Side-chain changes in a helical minibinder against FliE

The site on the flagellar hook-basal body complex protein FliE, from Planctomycetota, posed a problem of mixed chemistry. Its helices displayed aromatic and aliphatic side chains among charged and polar ones, and a highly charged 93-residue minibinder had to accommodate both kinds. All structures and binding effects described here were predicted by a model, and experiments might show otherwise.

Target sequence: MIDGIGGLGALRGPATPGLAPKTAPVEGERSFKEILQDSIKDVDHLQKEADQVLEKYTKGEASQDQVMVAFKKAQIAFEAMMQIRNKLVDAFEEIQRMRI

Starting binder sequence: MSDDSKDDDEERELRKSAEDNKEEEFDLKWDDFIIDYIVDFIEDKVKKSGGRDKRIRRIIDEIEDFIKDDLKDVKREAKDVRDDDDEEKKEKQ

Structure prediction before any mutation:
């Protein structure tokens, strides 16, 4: 026995979003892209901070250990970002093979 | 001066780290462009499929999980060390 379950949830509205601007992400409280771009900015900030600490070191205003810590933080953050980039490249190639 | 070779090694390590940091800064700009292009490509495919393609959804979930676990930990550690350093410097302003 089957009870016709009326189609009760057009969970997604019709796909005519002529007025749905891209500035209104549906689930992206922070879009996927914004999260990644903020992370890139964080890495860039750490890299520039390390440059600034190195400059202070040459003036005798920072220790060598402070410089090396700053560069290590920047390097660790950069390497994590590279792993994410590699996964994105893999995703791009996989989707391309789907031909959609 | 008896530890001259040690000081030279540390200075070379600093210079190498500074050069690597500059190269990574340049590479980061390249990766920013690549990431922007790929993310726009993926988001466009999700929008065109209405989010119904499970293969694309799986790919996105895998990337999101990786970002949450690895990048969040890295950002938190980097922020913690930086904040401690600033506080130790007595909020010089």
């Amino acid at each position: 026995m089957i009870d016709g379950i009326g189609g009760l949830g057009a969970l997604r509205g019709p796909a005519t979003p002529g007025l749905a601007p891209k500035t209104a992400p549906v689930e992206g409280e922070r879009s996927f892209k914004e999260i990644l771009q903020d992370s890139i900015k964080d890495v860039d900030h750490l890299q520039k901070e390390a440059d600034q600490v190195l400059e202070k070191y040459t003036k005798g205003e920072a220790s060598q250990d402070q410089v090396m810590v700053a560069f290590k933080k920047a390097q660790i953050a950069f390497e994590a970002m590279m792993q994410i980039r590699n996964k994105l490249v893999d995703a791009f190639e996989e989707i391309q093979r789907m031909r959609i | 001066m008896s530890d001259d070779s040690k000081d030279d090694d540390e200075e070379r390590e600093l210079r190498k780290s500074a050069e690597d940091n500059k190269e990574e800064e340049f590479d980061l700009k390249w990766d920013d462009f690549i990431i922007d292009y790929i993310v726009d490509f993926i988001e466009d495919k999700v929008k065109k499929s209405g989010g119904r393609d499970k293969r694309i959804r799986r790919i996105i979930d895998e990337i999101e999980d990786f970002i949450k676990d690895d990048l969040k930990d890295v950002k938190r550690e980097a922020k913690d060390v930086r904040d401690d350093d600033d506080e130790e410097k007595k909020e010089k302003q």

Each round introduced mutations into the baseline, meaning the best binder so far, and compared the variant with it.

Round 1 tested I63V in the binder's second helix, where Ile63 lay against target Phe32 and Leu88. The variant ranked about level with the baseline and was not adopted. Valine retained Phe32 but no longer reached Leu88, suggesting that this particular contact was dispensable.

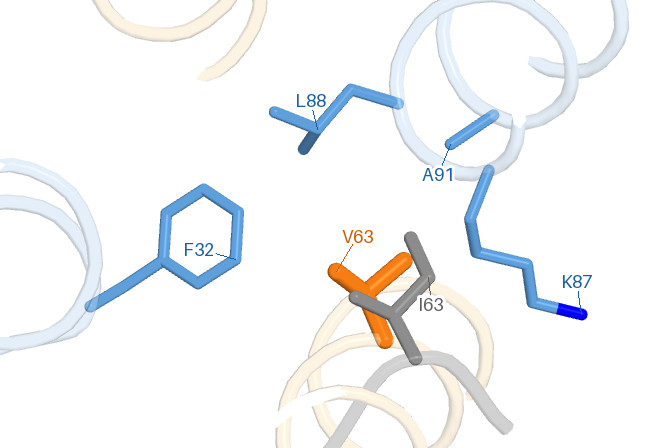
I63V near target Phe32, Lys87, Leu88 and Ala91, with the old side chain in gray, the new one in orange and target residues in blue. Each close-up shows one of several predicted models, with close polar atoms joined by dashes; some don't hold up in repeat predictions, and the text doesn't count them.

In round 2, R55F replaced a second-helix arginine that rested on target Met98. The variant ranked far worse and was discarded. It could not be placed on the target with confidence, so no contacts were available to explain the result. A rigid ring may have been a poor substitute for a flexible, charged chain.

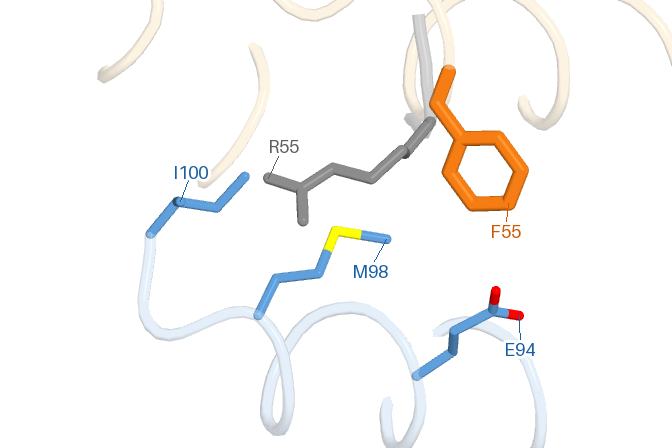
R55F, with the variant laid onto the earlier design's pose, near target Glu94, Met98 and Ile100.

Round 3 introduced D27M in the first helix, where Asp27 touched target Phe78. Predicted affinity was higher, and the variant became the baseline. Met27 met the same ring. The likely advantage was chemical, since a carboxylate is costly to strip of water beside a phenyl group, whereas methionine offers a pliable, nonpolar surface.

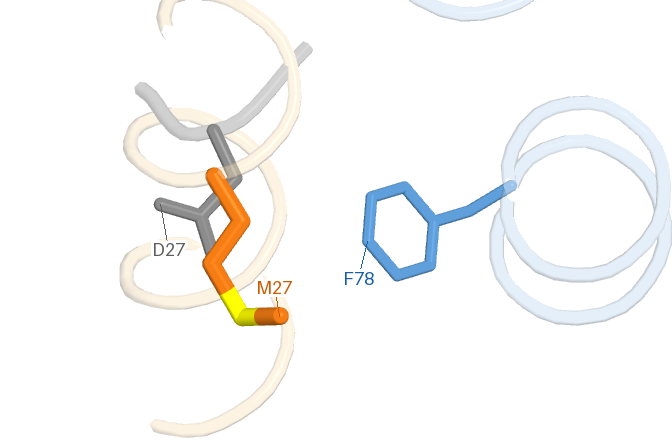
D27M beside target Phe78.

Round 4 combined E11M+I35F+D40E+I67K. In the baseline, Glu11 had no stable partner, Ile35 sat among target Leu36, Ile40, Met81, Arg85 and Leu88, Asp40 formed a salt bridge with target Lys33, and Ile67 touched target Phe32, Leu36 and Ile84. The combination was far inferior by the score and was dropped. No reliable pose emerged. Crowding at binder position 35 or burial of a charge at 67 was plausible, but neither was tested alone.

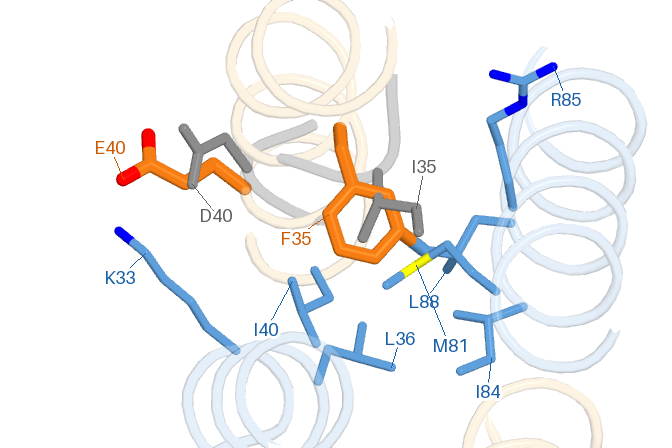
I35F and D40E among target Lys33, Leu36, Ile40, Met81, Arg85 and Leu88.

The mutation in round 5 was E10L, near the start of the first helix, where Glu10 lay against target Gln64. It ranked worse, leaving the baseline in place. Leucine touched the same glutamine and found no hydrophobic partner, but the contacts did not explain the decline.

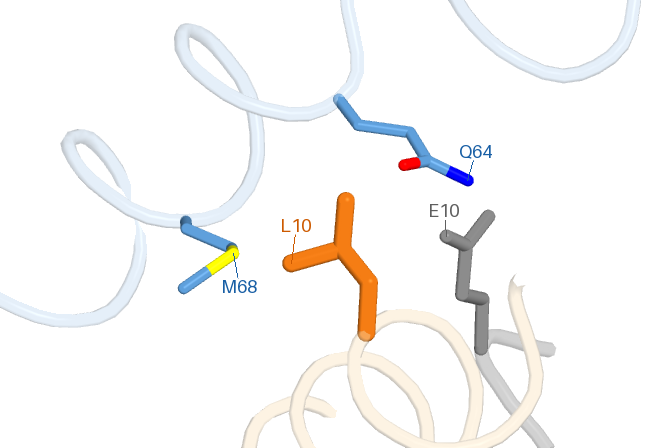
E10L near target Gln64 and Met68.

Round 6 applied E10S+S17G+K45Y+E64K. Binder Glu10, Ser17 and Glu64 touched target Gln64, Phe71 and Phe32, respectively, while Lys45 lay along target Ile100 and hydrogen-bonded to its backbone. Predicted affinity was much lower, and the set was rejected. The pose shifted, Ser10 and Gly17 only grazed the target, and Tyr45 met target Ile95 without the hydrogen bond. Lys64 gained a salt bridge to target Glu29, but binder Glu23 approached the like charges of target Asp44 and Asp51. Any of these losses or repulsions could have contributed.

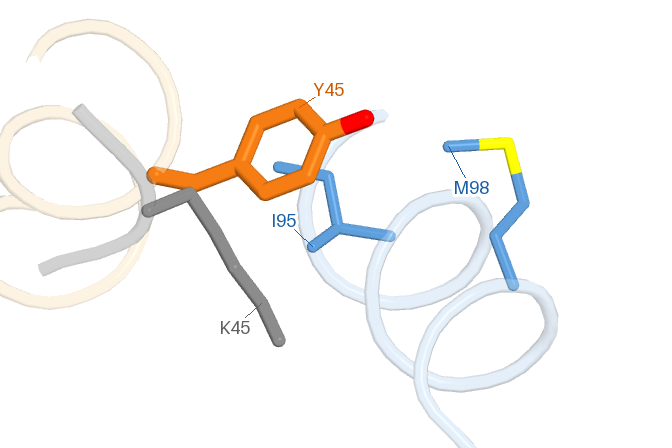
K45Y near target Ile95 and Met98, with the old binder laid onto the new pose.

In round 7, A18V enlarged a first-helix alanine that faced target Phe71. The variant was inferior by the score and was not kept. Valine reached target Leu54 as well as Phe71, yet binder Asn21 lost its hydrogen bond to the backbone of target Gln47. The branched side chain may have disturbed a closely fitting stretch of helix.

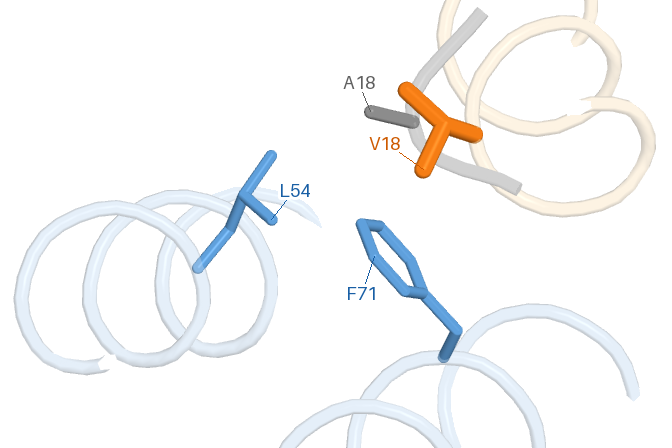
A18V beside target Leu54 and Phe71.

Round 8 tested R55W, again replacing the arginine that lay on target Met98. This variant ranked far worse than the baseline, which stood. Tryptophan retained Met98, but the pose moved, separating binder Ile56 from target Ile100 and binder Ile59 from target Glu94. Together with R55F, this suggested that the position tolerated aromatic bulk poorly or needed its positive charge.

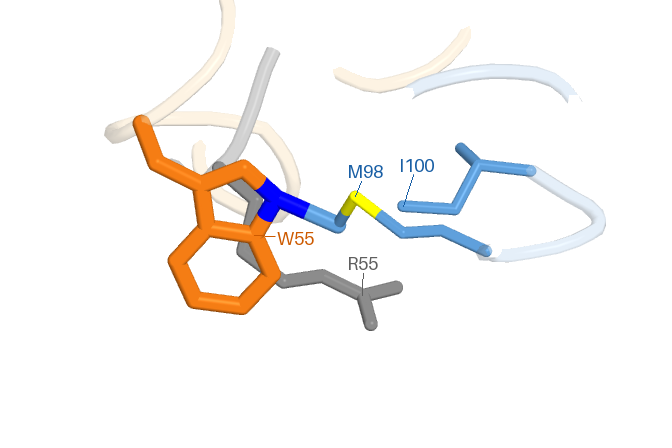
R55W near target Met98 and Ile100.

Round 9 altered the neighboring residue with I56F. Ile56 had rested on Ile100, the target's C-terminal residue. Predicted affinity was far lower, and the mutation was set aside. The ring lay against target Ile95 and Met98 instead, while binder Ile34 and Asp70 lost touch with target Arg85 and Ala80. Its shape may have altered how the binder's helices were seated.

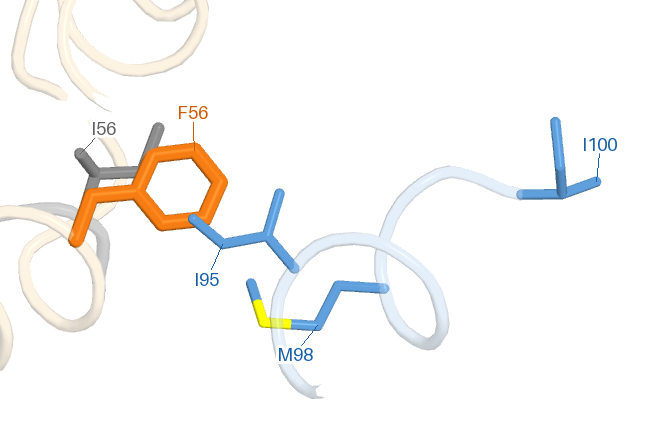
I56F among target Ile95, Met98 and Ile100.

In round 10, I56G removed the same side chain, the partner of target Ile100. The result was far inferior by the score, so isoleucine stayed. Glycine made no lasting contact, and binder Ile59 parted from target Glu94. A vacated hydrophobic space and the low helix propensity of glycine were both likely costs.

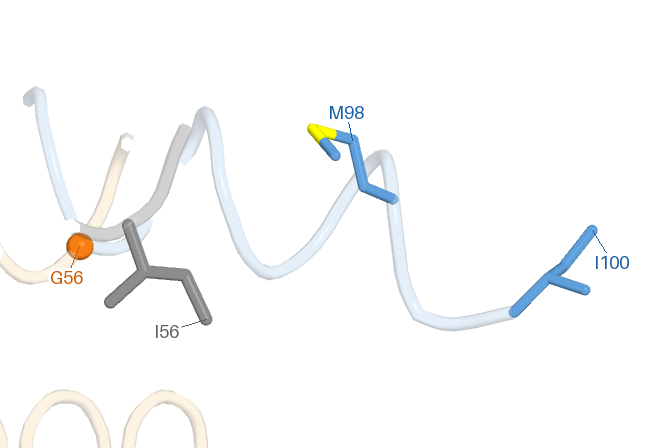
I56G near target Met98 and Ile100.

Round 11 made D32A in the first helix, where the binder's Asp32 abutted target Ile40. The variant ranked better and took over as the baseline. Alanine kept that contact, although binder Ile42 lost its own with target Ile95. As with D27M, the gain probably came from removing a carboxylate from a nonpolar surface, and alanine may also have steadied the helix.

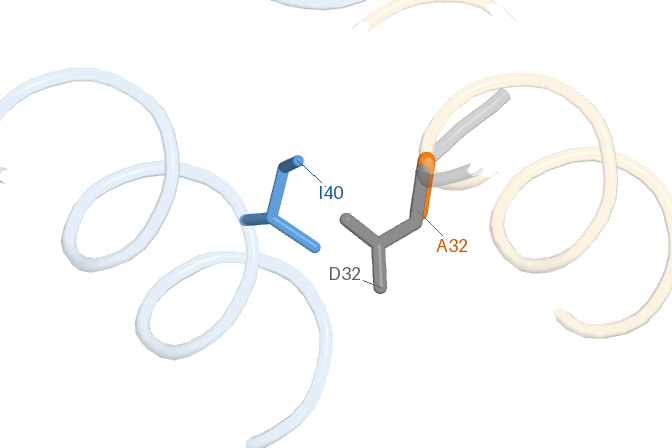
D32A beside target Ile40.

Round 12 applied E10L to this new baseline, in which Glu10 still touched target Gln64. Predicted affinity was essentially unchanged, and the mutation was not retained. Leucine again simply took over the glutamine contact. It had therefore helped in neither background, perhaps because a polar partner offered it little to bury.

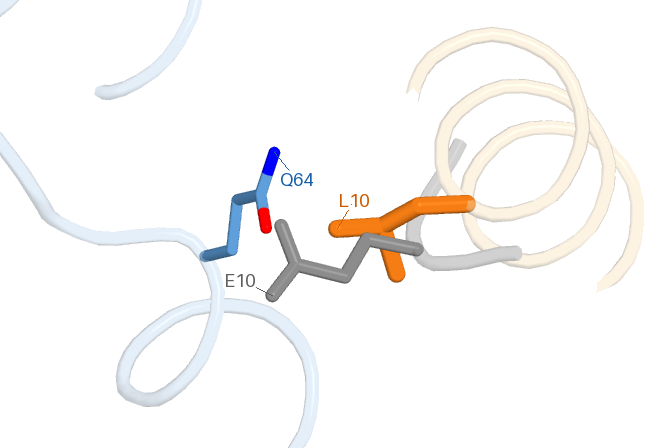
E10L beside target Gln64.

Round 13 comprised F41I+E43L+I60F+L71Q. Binder Phe41 covered target Phe92, Ile95 and Gln96, and Ile60 touched target Leu19. Glu43 only brushed target Lys33, as Leu71 did target Ile35, Ser39 and Ile84. The variant ranked far worse and was abandoned. Ile41 reached only Phe92, Leu43 had no steady partner, Phe60 met target Phe32, and Gln71 remained marginal. Binder Lys45 also lost its hold on target Ile100. Thinner coverage of the target's C-terminal end was a possible cause, though no single mutation could be blamed.

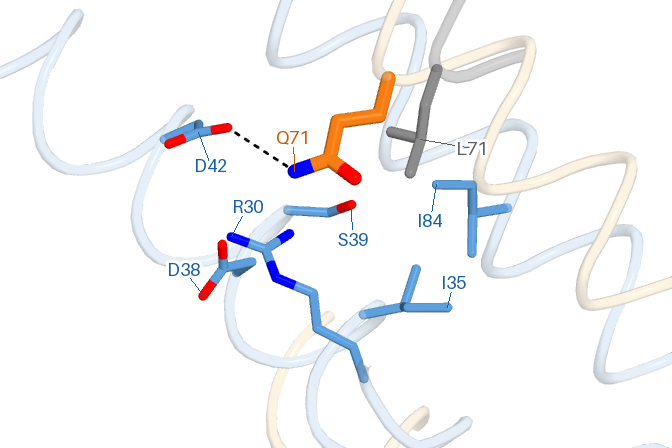
L71Q near target Ile35, Ser39, Asp42 and Ile84.

Round 14 brought together N21S+E24Y+I35L+E64F. Binder Asn21 touched target Phe71 and hydrogen-bonded to target Asp51 and the Gln47 backbone. Glu24 lay on target Phe78, Ile35 on target Leu36, Met81, Arg85 and Leu88, and Glu64 on target Phe32. Predicted affinity was much lower, and the baseline was kept. In a shifted pose, Ser21 lost Gln47 and Leu35 lost Leu36 and Met81, while Tyr24 added target Gln47 and Phe64 added target Ile35. The new aromatic contacts apparently did not offset the disturbance at the center of the interface.

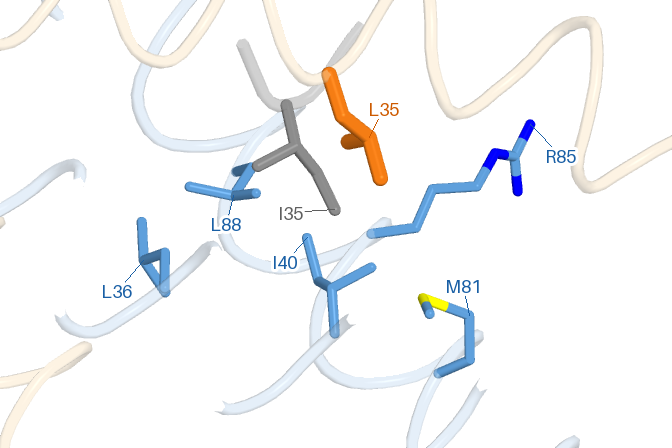
I35L among target Leu36, Ile40, Met81, Arg85 and Leu88.

Round 15 tested D31V+I67A+V74M+A78V. Binder Asp31 formed a salt bridge with target Arg85, Ile67 touched target Phe32, Leu36 and Ile84, Val74 met target Ala80, and Ala78 just reached target Lys73 and Ile76. The variant was superior by the score and became the baseline. Val31 lay against Arg85 without the salt bridge, and Ala67 gave up Leu36. Met74 spread over target Ile76, Ala77 and Ala80, and Val78 settled against Lys73 and Ile76. Broader nonpolar coverage may have outweighed the losses, but the individual contributions were not separated.

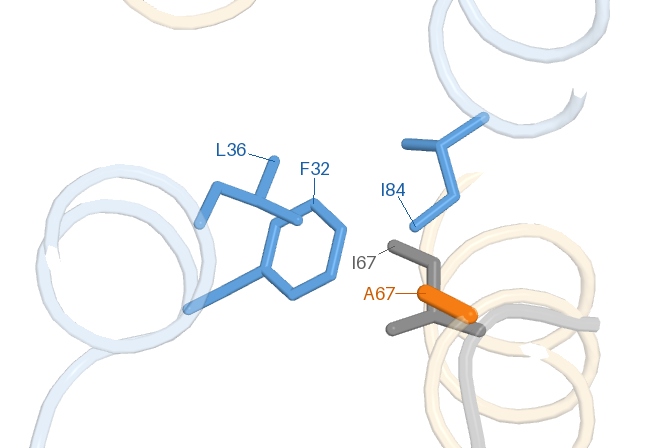
I67A near target Phe32, Leu36 and Ile84.

In round 16, I56L exchanged the isoleucine on target Ile100 for its isomer. The two designs ranked about equally, and the baseline was unchanged. Leucine touched target Ile95 instead. Set beside the phenylalanine and glycine variants, this implied that a medium-sized aliphatic side chain mattered more than contact with Ile100 itself.

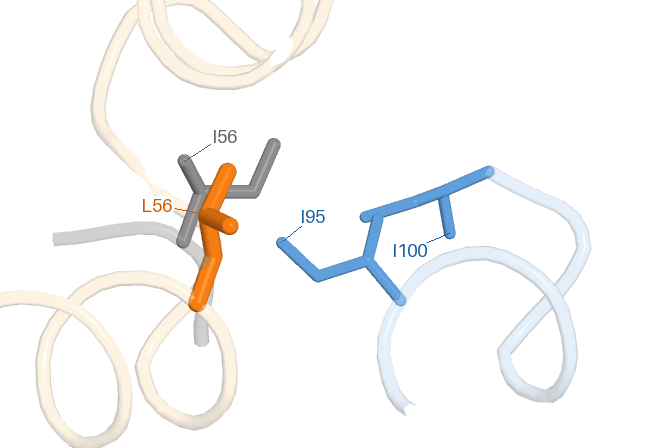
I56L near target Ile95 and Ile100.

Round 17 applied D40E+E43P+K45E+A67D. Binder Asp40 paired with target Lys33, which Glu43 lightly touched. Lys45 lay on target Ile95 and Ile100, hydrogen-bonding to the latter's backbone, and Ala67 faced target Phe32 and Ile84. The combination was far inferior by the score and was not adopted. Glu40 preserved the salt bridge, Pro43 had no stable contact, and Glu45 traded the lysine's contacts for a salt bridge to target Arg99. Asp67 put a carboxylate against Phe32 and Ile84. That poorly matched charge, a proline within the helix and the lost backbone bond were all plausible costs.

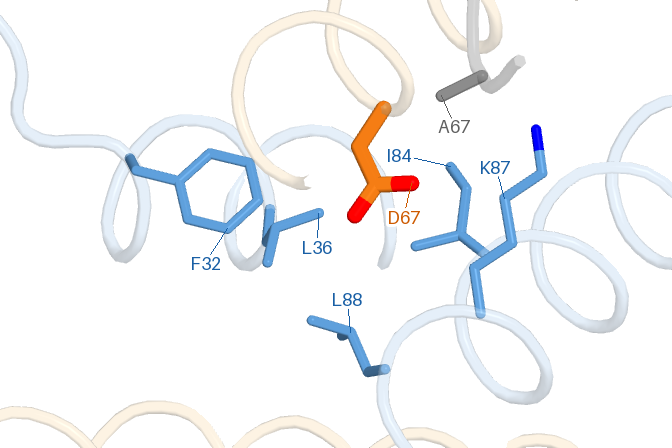
A67D among target Phe32, Leu36, Ile84, Lys87 and Leu88.

The best design overall came from round 15 and carried D27M+D31V+D32A+I67A+V74M+A78V. It ranked far better than the starting binder, and its interface was predicted with confidence.

Final binder sequence: MSDDSKDDDEERELRKSAEDNKEEEFMLKWVAFIIDYIVDFIEDKVKKSGGRDKRIRRIIDEIEDFAKDDLKDMKREVKDVRDDDDEEKKEKQ

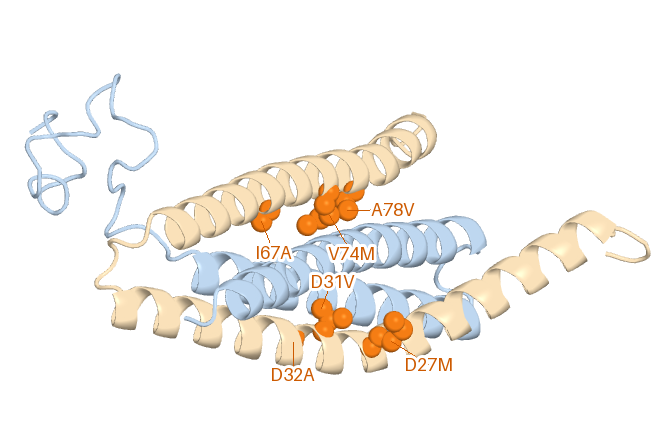
The final complex, with the target in pale blue, the binder in pale orange and side chains that differ from the start as orange spheres.

Overall, the predictions favored continuous nonpolar coverage of FliE by both binder helices. In the first, Leu14 lay on target Tyr57, Val67 and Met68, Leu28 and Ile35 covered the central patch around target Ile40, Phe78, Met81 and Leu88, and Ile38 and Phe41 met target Phe92. In the second, Ile59, Ile63 and Phe66 followed the target helix from Ile95 to Ile84. Many of these were never varied alone, so their importance was inferred from the structures.

The clearest preferences were for methionine over aspartate at binder position 27, facing target Phe78, and alanine over aspartate at 32, facing target Ile40. Position 18 favored alanine over valine, 55 arginine over aromatics, and 56 isoleucine or leucine, while 63 accepted isoleucine or valine. Val31, Ala67, Met74 and Val78 were supported only as a group. The favored design also kept polar links from binder Asn21 to target Gln47 and Asp51, from Asp40 to target Lys33, and from Lys45 to the target's Ile100 backbone.

The predictions disfavored rings at binder positions 55 and 56 and glycine at 56. Less certainly, because the evidence came from combined mutations, they argued against charge at 67, proline within a helix, and replacement of binder Ile35, Phe41 or Lys45.